Nanobody changes against a Geobacteraceae PAS domain S-box protein

The starting design was a nanobody that sat across a helical stretch and neighboring loops of a PAS domain S-box protein from Geobacteraceae. None of these binders was made or assayed, so all structures and binding effects are predictions.

Target sequence: MNDLNAQNQELERQNQQLLDAYAQLDRALAQYAELYDFAPVGYLTIGEGRRIEKVNLTCCTLLQRDRVVLLGMDFVELVAKQDRPALLDYLERLCCRKDGVECEVTLHNGTPVRLESAVSQQHRECRIVMLDVSRQRQVEGALRESEKRFKTLVEVTSDWVWEVNAEGVYTYASPKVFDLLGYTAEEVVGKTPFDFMPRREADRLLMIFGEFTARQEPFHNVENLNLRKDGREVLLETSGVPIFDADGVFCGFRGIDRDITHRLSRTEEA

Starting nanobody: QVQLQESGGGLVQAGGSLRLSCAASGNTSSIYWMGWYRQAPGKEREFVAAILTNGLSGYADSVKGRFTISRDNAKNTVYLQMNSLKPEDTAVYYCASGWARYWGQGTQVTVSS

Here is the predicted structure of the unmutated complex.
């Protein structure tokens, strides 16, 4: 009677331990599935023949295909044709190299992605992290186009384009400064407008610039006499606007100078 | 952060002289432009004089020939020598740096009779 009770209690204890272990395993599998499928990046594993052996839900979304369709596919076929040579080189490096390999490709569906290798690769399996870089590329592309447009506009204007910081020091000078002053842009950056003026003119402009910077306002058509590197006089007409950072803090001015030296000759004729 | 401290103000009779000082402290390396403004009661603040690190200086017409601005770059200190003072020079005198981005508290100058 007591021995049967003890055996029965031991069997119930063992059965409860087994049920607890199954429940624990089931929770771990559910946690793994959630972490894998809903990670903010795409995961895929390729095996022999570049075939997809594992893929998470995020990666399926990036590739715009169901998991069952992707499994067994040659991964190279999912990349745009023009990028397939780069992908093949990446995959070769991944299989032969142990670290740090990445590439950027456009998927066949047009989505730009960055592929990175996972650290601690298992033998026979290549684990790849796929990141959507669409937003990053849009920002970089917009910046590049803006810079190209600015450079083009600066190159076609006859006016000298410049920027100064809040201390009045040149931080940018377009190449036209060579035509006006005989100095290169590199010689001008780090100096101030007053370094290029006769003493009396610099004295006059100190008051005017003090007022512009105190008001932090646009200014237009400010005539100022300058000396070229060769010592010849040049009369400039300066216009500028204030620069503010994202917090509204004054950062300096940007503007243009126009050569109006011909007005010295006109004044003599009049 | 740049801090500017004026000193040297006070009461003086017409025709007399005063010397104002302004010491810059804090992040003062590379302060290129320093200057003086003044504000009389009920009037707008007006430019008086400015000086650059290389010694270039400029003055308002109302003070030319009477006031002299100078600086000691090692001390980041600017001076305003005010001679032949007139009652019209009575004002609070403000030191400024960074092209009038940074201001001192001001020092009173009063010129009597």

Numbering is sequential along each chain, with no antibody scheme; every residue cited from 165 upward is the target's, and the rest are the binder's. In CDR2, Leu52 and Leu56 lay against the target's Phe194, while Asn54 hydrogen-bonded to Asp195. Tyr32 of CDR1 bonded to Thr192, and framework Phe47 rested on Met207. In CDR3, Trp99 reached from the helical stretch to the loop bearing Glu167, with which Arg101 formed a salt bridge. Each step altered the best design so far, called the parent.

The first step, L56D, replaced a leucine lying against the target's Phe194, Arg199 and Ala202. The predicted effect on affinity was detrimental, and the parent stayed. The variant could not be placed reliably, but a short, charged side chain plausibly made a poor cover for Phe194 and Ala202.

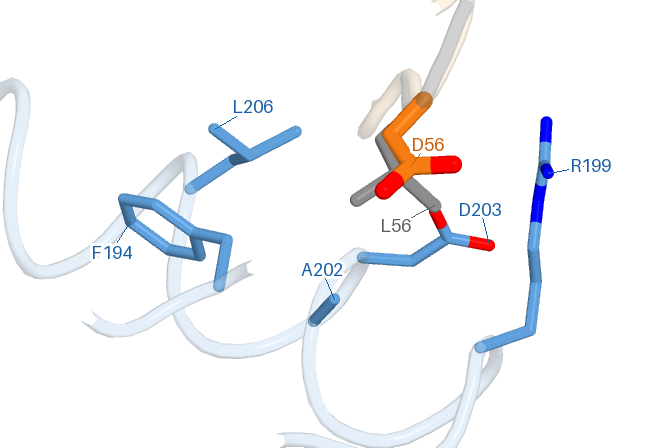
L56D laid onto the parent's pose near Phe194, Arg199 and Ala202, with the old side chain gray, the new one orange and target residues blue. Each close-up shows one of several predicted models, with close polar atoms joined by dashes; only those that persist from model to model count as bonds in the text.

W33D changed a CDR1 tryptophan that only grazed the target's Leu206 and Gly210. Taken on its own, it appeared to disfavor binding in the model and was dropped. No dependable pose emerged, though a charge beside Leu206 may have been costly.

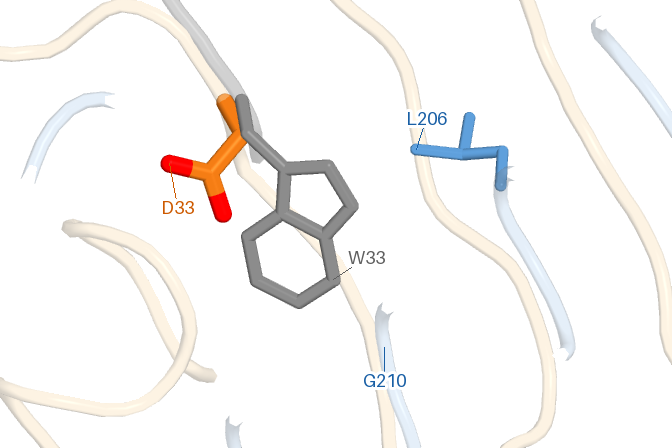
W33D beside the target's Leu206 and Gly210.

W99M replaced the CDR3 tryptophan that bonded to the target's Glu167 and Thr213 and contacted Phe194, Leu206 and Phe209. Upon this change, the complex was predicted to form far more readily, and the variant became the parent. Met99 made a backbone-to-backbone hydrogen bond with Ala166 and lay against Ala166, Glu167, Thr213 and Phe253. Elsewhere, Tyr32 traded its bond to Thr192 for a backbone bond to Glu167, Asn54 let go of Asp195, and framework Tyr37 and Phe47 reached Ala214 and Gly210, respectively. The slimmer, flexible side chain probably let the whole binder settle differently.

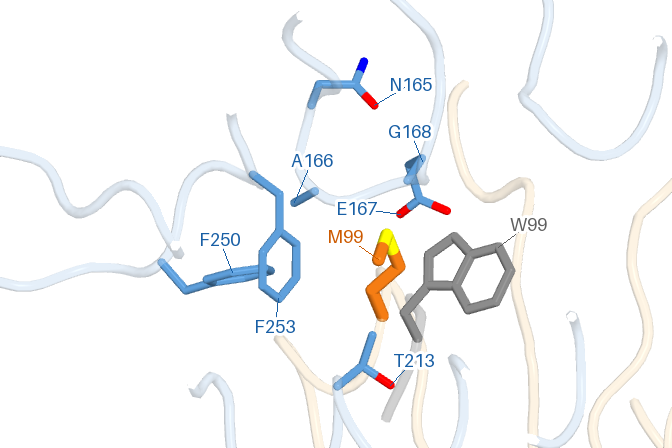
W99M among the target's Ala166, Glu167, Thr213 and Phe253.

A100S added a hydroxyl to a CDR3 alanine that touched the target's Thr213 and bonded through its backbone to Gln216. Applied to this binder, it yielded predicted binding about equal to that of the parent, which was retained. Ser100 kept the Gln216 bond and exchanged packing for a hydrogen bond to the Thr213 backbone, apparently an even trade.

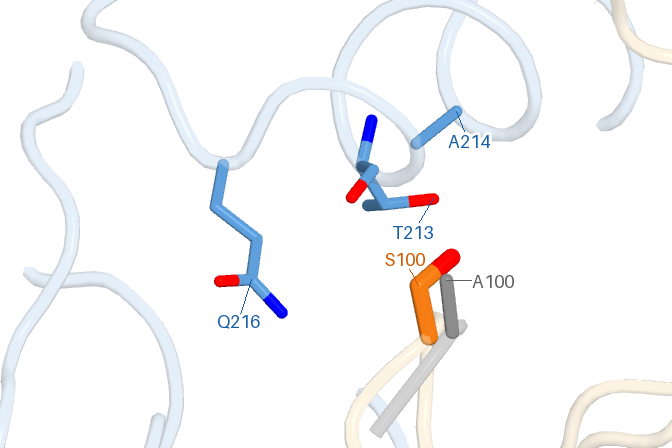
A100S near the target's Thr213, Ala214 and Gln216.

M99F put a ring where methionine met the target's Ala166, Glu167, Thr213 and Phe253. The computed effect on affinity was unfavorable, so Met99 stayed. Phe99 held the Ala166 backbone bond but touched Gly168 and Phe250 in place of Glu167 and Phe253. Together with the tryptophan result, this suggested that the site suited a flexible chain better than a rigid aromatic.

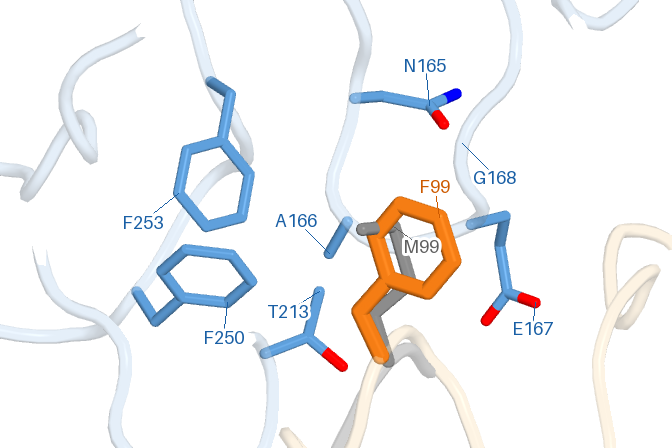
M99F among the target's Ala166, Gly168, Phe250 and Phe253.

The next step paired S30M, at a CDR1 serine that just brushed the target's Glu167, with A100T, at the alanine beside Thr213 and Gln216. Taken together, they appeared to favor modelled binding, and both entered the parent. Met30 remained peripheral, while Thr100 rested on Thr213 and hydrogen-bonded to Gln216. Arg101 gained a salt bridge to Asp245, Leu56 reached Asp203, and Met99 exchanged Glu167 for Phe250, although Tyr37 lost a bond to Gly210. Threonine may have helped by offering both a methyl and a hydroxyl, but neither change was tried alone.

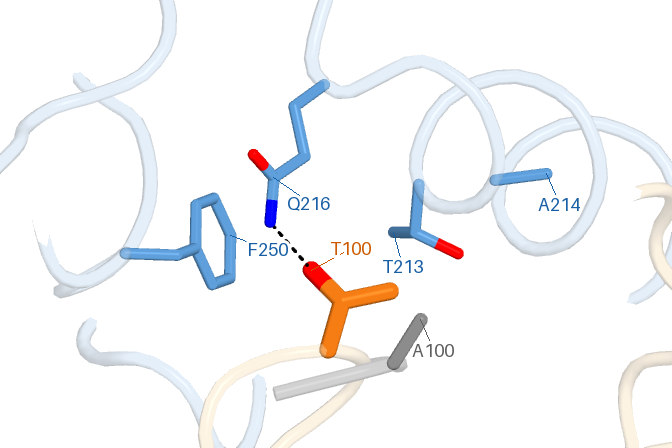
A100T beside the target's Thr213, Gln216 and Phe250.

G55P and S57D altered two CDR2 residues at the rim, the glycine near the target's Arg199 and the serine near Asp203 and Leu206. With both in place, the complex was expected to form less readily, and neither was kept. Both positions stayed marginal and Asn54 regained its bond to Asp195, so the contacts did not explain the loss. Proline may have strained the loop, or Asp203 may have repelled the new aspartate.

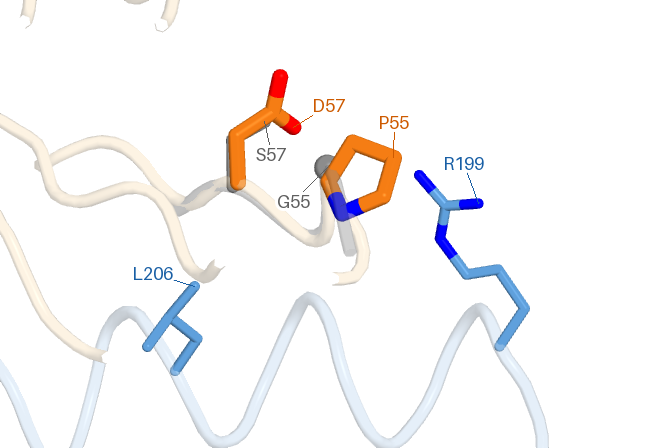
G55P and S57D near the target's Arg199 and Leu206.

G58A added a methyl to a CDR2 glycine that scarcely met the target's Asp203, Leu206 and Met207. It yielded a far looser binder in the prediction and was discarded. Ala58 pressed on Leu206 and Met207, and although some contacts appeared elsewhere, Met99 lost Phe250 and Arg101 lost its bridge to Asp245. Even a methyl here probably pushed the binder out of its seat.

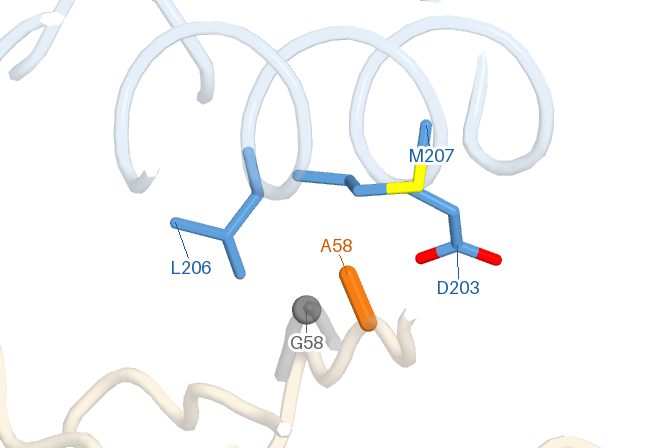
G58A facing the target's Asp203, Leu206 and Met207.

L52Y replaced a leucine resting on the target's Phe194 and Leu206, and came with S57V at the rim. The predicted effect on affinity was strongly detrimental, and the parent stood. Tyr52 kept both contacts and bonded to the Glu167 backbone, while Val57 made little contact and Met99 came away from Phe250 and Phe253. The larger tyrosine may have displaced CDR3, though valine's share could not be separated.

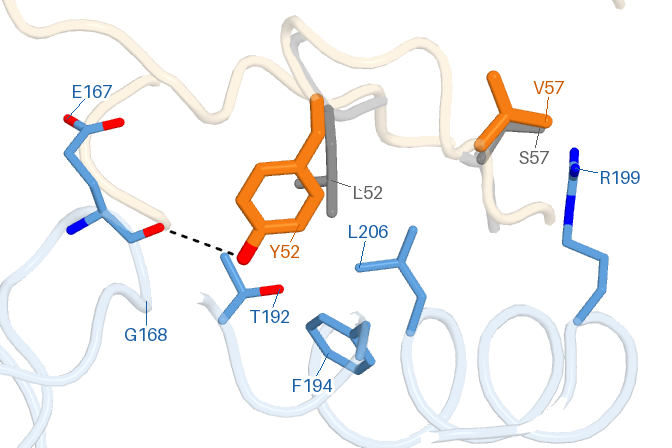
L52Y and S57V with the target's Glu167, Phe194 and Leu206.

S57Y changed only the serine skirting the target's Asp203 and Leu206. By itself, it appeared to weaken computed binding and was not adopted. Tyr57 merely skimmed those residues and Arg199, while Leu56 lost Asp203 and Arg101 lost the Asp245 bridge. The ring seemed to disturb the fit without adding useful packing.

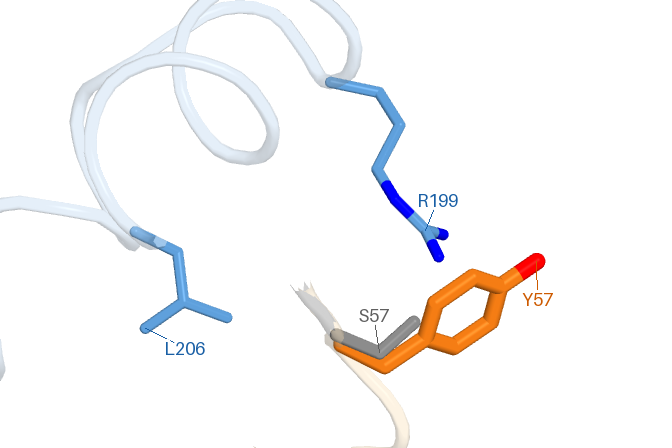
S57Y near the target's Arg199 and Leu206.

R101F replaced the CDR3 arginine that touched the target's Ala166 and Val249, paired with Asp245 and bonded to the Phe250 backbone. After this change, the complex was predicted to form far less readily, so Arg101 remained. There was no trustworthy pose to inspect, but phenylalanine can supply neither the charge nor the side-chain hydrogen bond, which probably accounted for the loss.

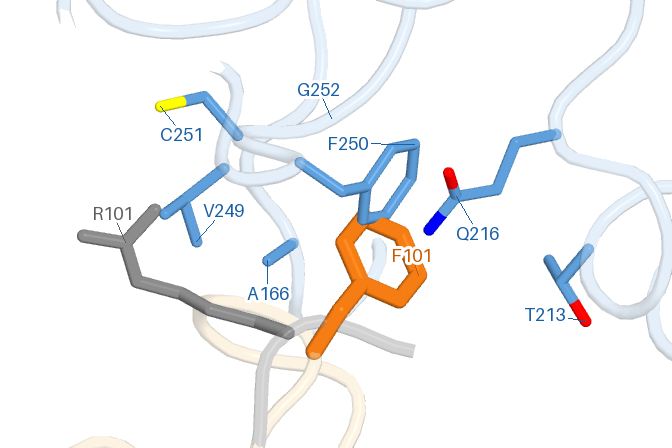
R101F laid onto the parent's pose near the target's Ala166, Val249 and Phe250.

Y32N shortened a CDR1 tyrosine that lay against the target's Glu167 and Thr192 and bonded to Glu167 through its backbone. Applied to the parent, it yielded a tighter predicted binder and was carried forward. Asn32 kept that bond and added another to the Glu167 backbone. Next door, Trp33 gained contact with Phe194 and Phe209, and in CDR3 Thr100 bonded to the Thr213 backbone. The small amide likely secured the target loop while letting Trp33 reach aromatic residues that Trp99 had once covered.

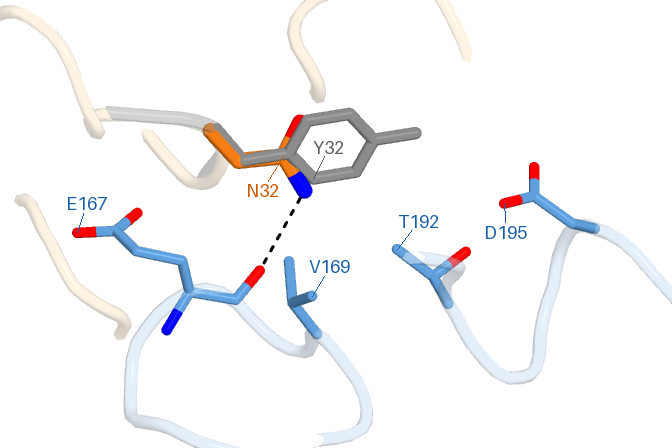
Y32N beside the target's Glu167, Val169 and Thr192.

S57K placed a positive charge at the serine bordering the target's Asp203 and Leu206. No real effect on affinity was predicted, and the parent was kept. Lys57 formed no salt bridge with Asp203 and presumably stayed largely in solvent.

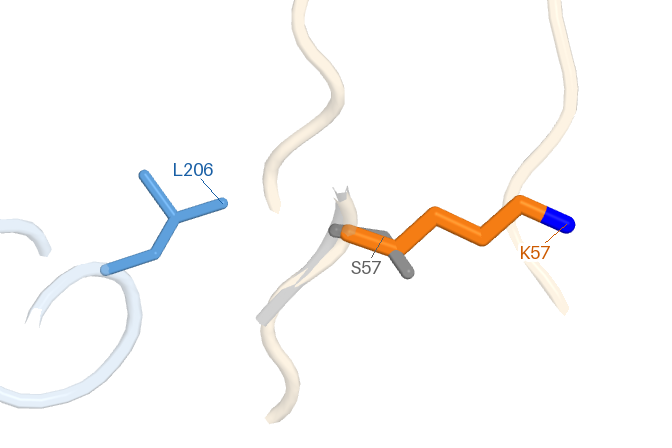
S57K near the target's Leu206.

S57A removed the hydroxyl from the same lightly engaged serine. Taken alone, it appeared neutral for modelled binding, and Ser57 stayed. Alanine made equally faint contact with Asp203 and Leu206, suggesting that the hydroxyl contributed little.

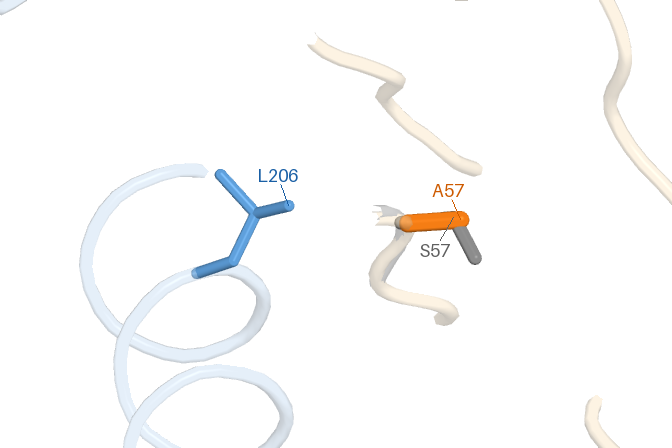
S57A near the target's Leu206.

L56I moved the branch point of a leucine that by now touched the target's Phe194, Arg199, Ala202, Asp203 and Leu206. Upon this change, the complex was expected to form about as readily, and Leu56 was retained. Ile56 kept all but Asp203, and the CDR2 backbone gained bonds to Arg199 and Asp203, while Thr100 lost its Thr213 bond and Arg101 its packing against Phe250. These gains and losses seemed to cancel.

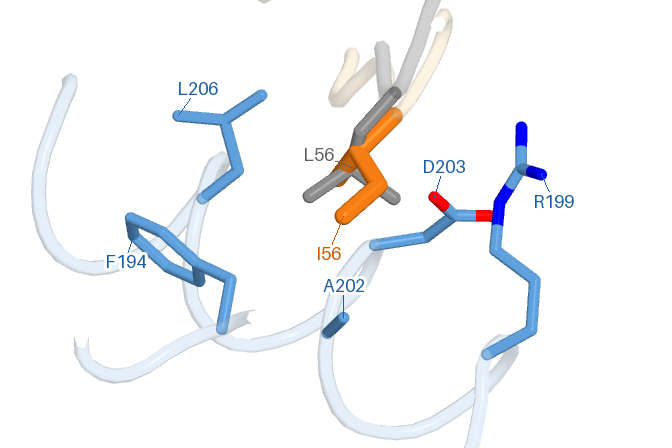
L56I among the target's Phe194, Arg199, Ala202 and Leu206.

N32D and L56W together changed the asparagine bonded to the target's Glu167 and the leucine nestled by Phe194 and Leu206. The pair yielded a much looser binder by computation and was set aside. Asp32 kept only its backbone bond, Trp56 touched only Arg199 and Ala202, and Trp33 lost packing against Glu167, Phe194 and Leu206. Aspartate lacks the amide's hydrogen-bond donor and may have repelled Glu167, while tryptophan may have been too bulky; either or both could have been responsible.

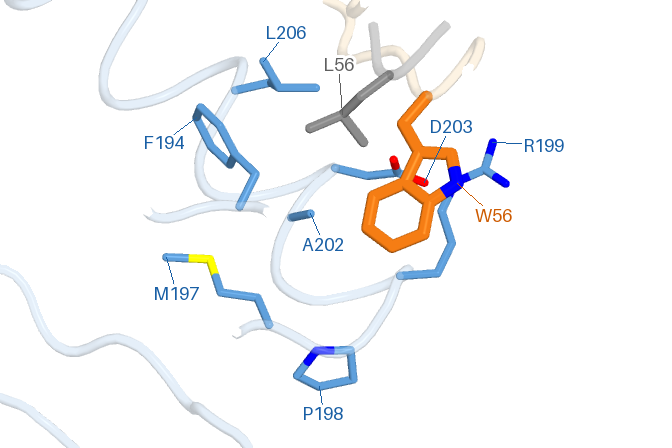
L56W near the target's Phe194, Arg199, Ala202 and Leu206.

L56A trimmed that same leucine, while R101I replaced the arginine engaging the target's Ala166, Asp245, Val249 and Phe250. The expected effect on affinity was severely detrimental, and neither change was kept. Ala56 hardly reached the target, Ile101 touched only Ala166, and Asn32 and Trp33 each lost a bond to Glu167. Weakening two separate anchors probably loosened the interface, though their individual costs were not resolved.

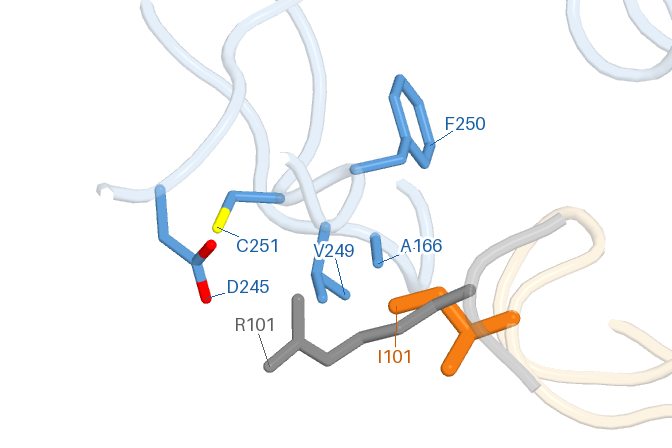
R101I beside the target's Ala166, Asp245, Val249 and Phe250.

The best design overall carried S30M, Y32N, W99M and A100T. It was predicted to bind far better than the starting nanobody, and its interface was modelled with confidence.

Final nanobody: QVQLQESGGGLVQAGGSLRLSCAASGNTSMINWMGWYRQAPGKEREFVAAILTNGLSGYADSVKGRFTISRDNAKNTVYLQMNSLKPEDTAVYYCASGMTRYWGQGTQVTVSS

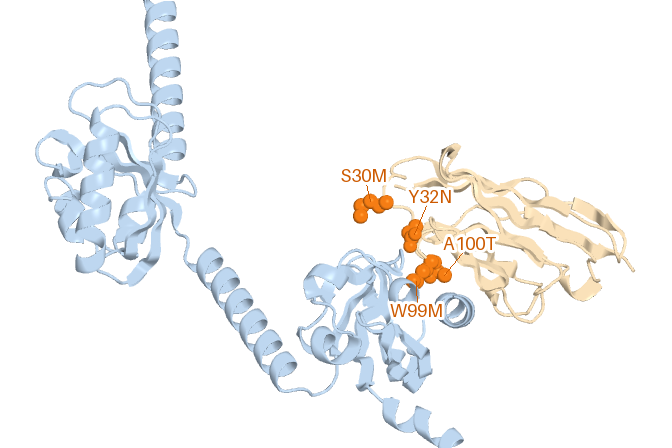
The whole final complex, with the target pale blue, the binder pale orange and side chains that differ from the start as orange spheres.

The predictions favored a binder that held the target's Ala166 and Glu167 with hydrogen bonds and covered the adjoining hydrophobic surface. In CDR3, that meant flexible methionine over an aromatic at 99, reaching Phe250 and Phe253, and arginine over a hydrophobe at 101, pairing with Asp245. Threonine at 100 fitted Thr213 and Gln216, although its benefit was seen only alongside Met30. In CDR1, a small neutral amide was preferred at 32, next to a tryptophan at 33 covering Phe194, Leu206 and Phe209.

Along the helical stretch, the predictions favored leucine at 52, leucine or isoleucine at 56 and glycine at 58, with framework Tyr37 and Phe47 adding contacts that were never probed. Position 57 accepted serine, alanine or lysine about equally. They argued against aspartate at 33 or 56, tyrosine at 57 and even a methyl at 58. Larger aromatics at 52 or 56, alanine at 56, proline at 55 and aspartate at 32 also looked unpromising, but only on the evidence of paired changes.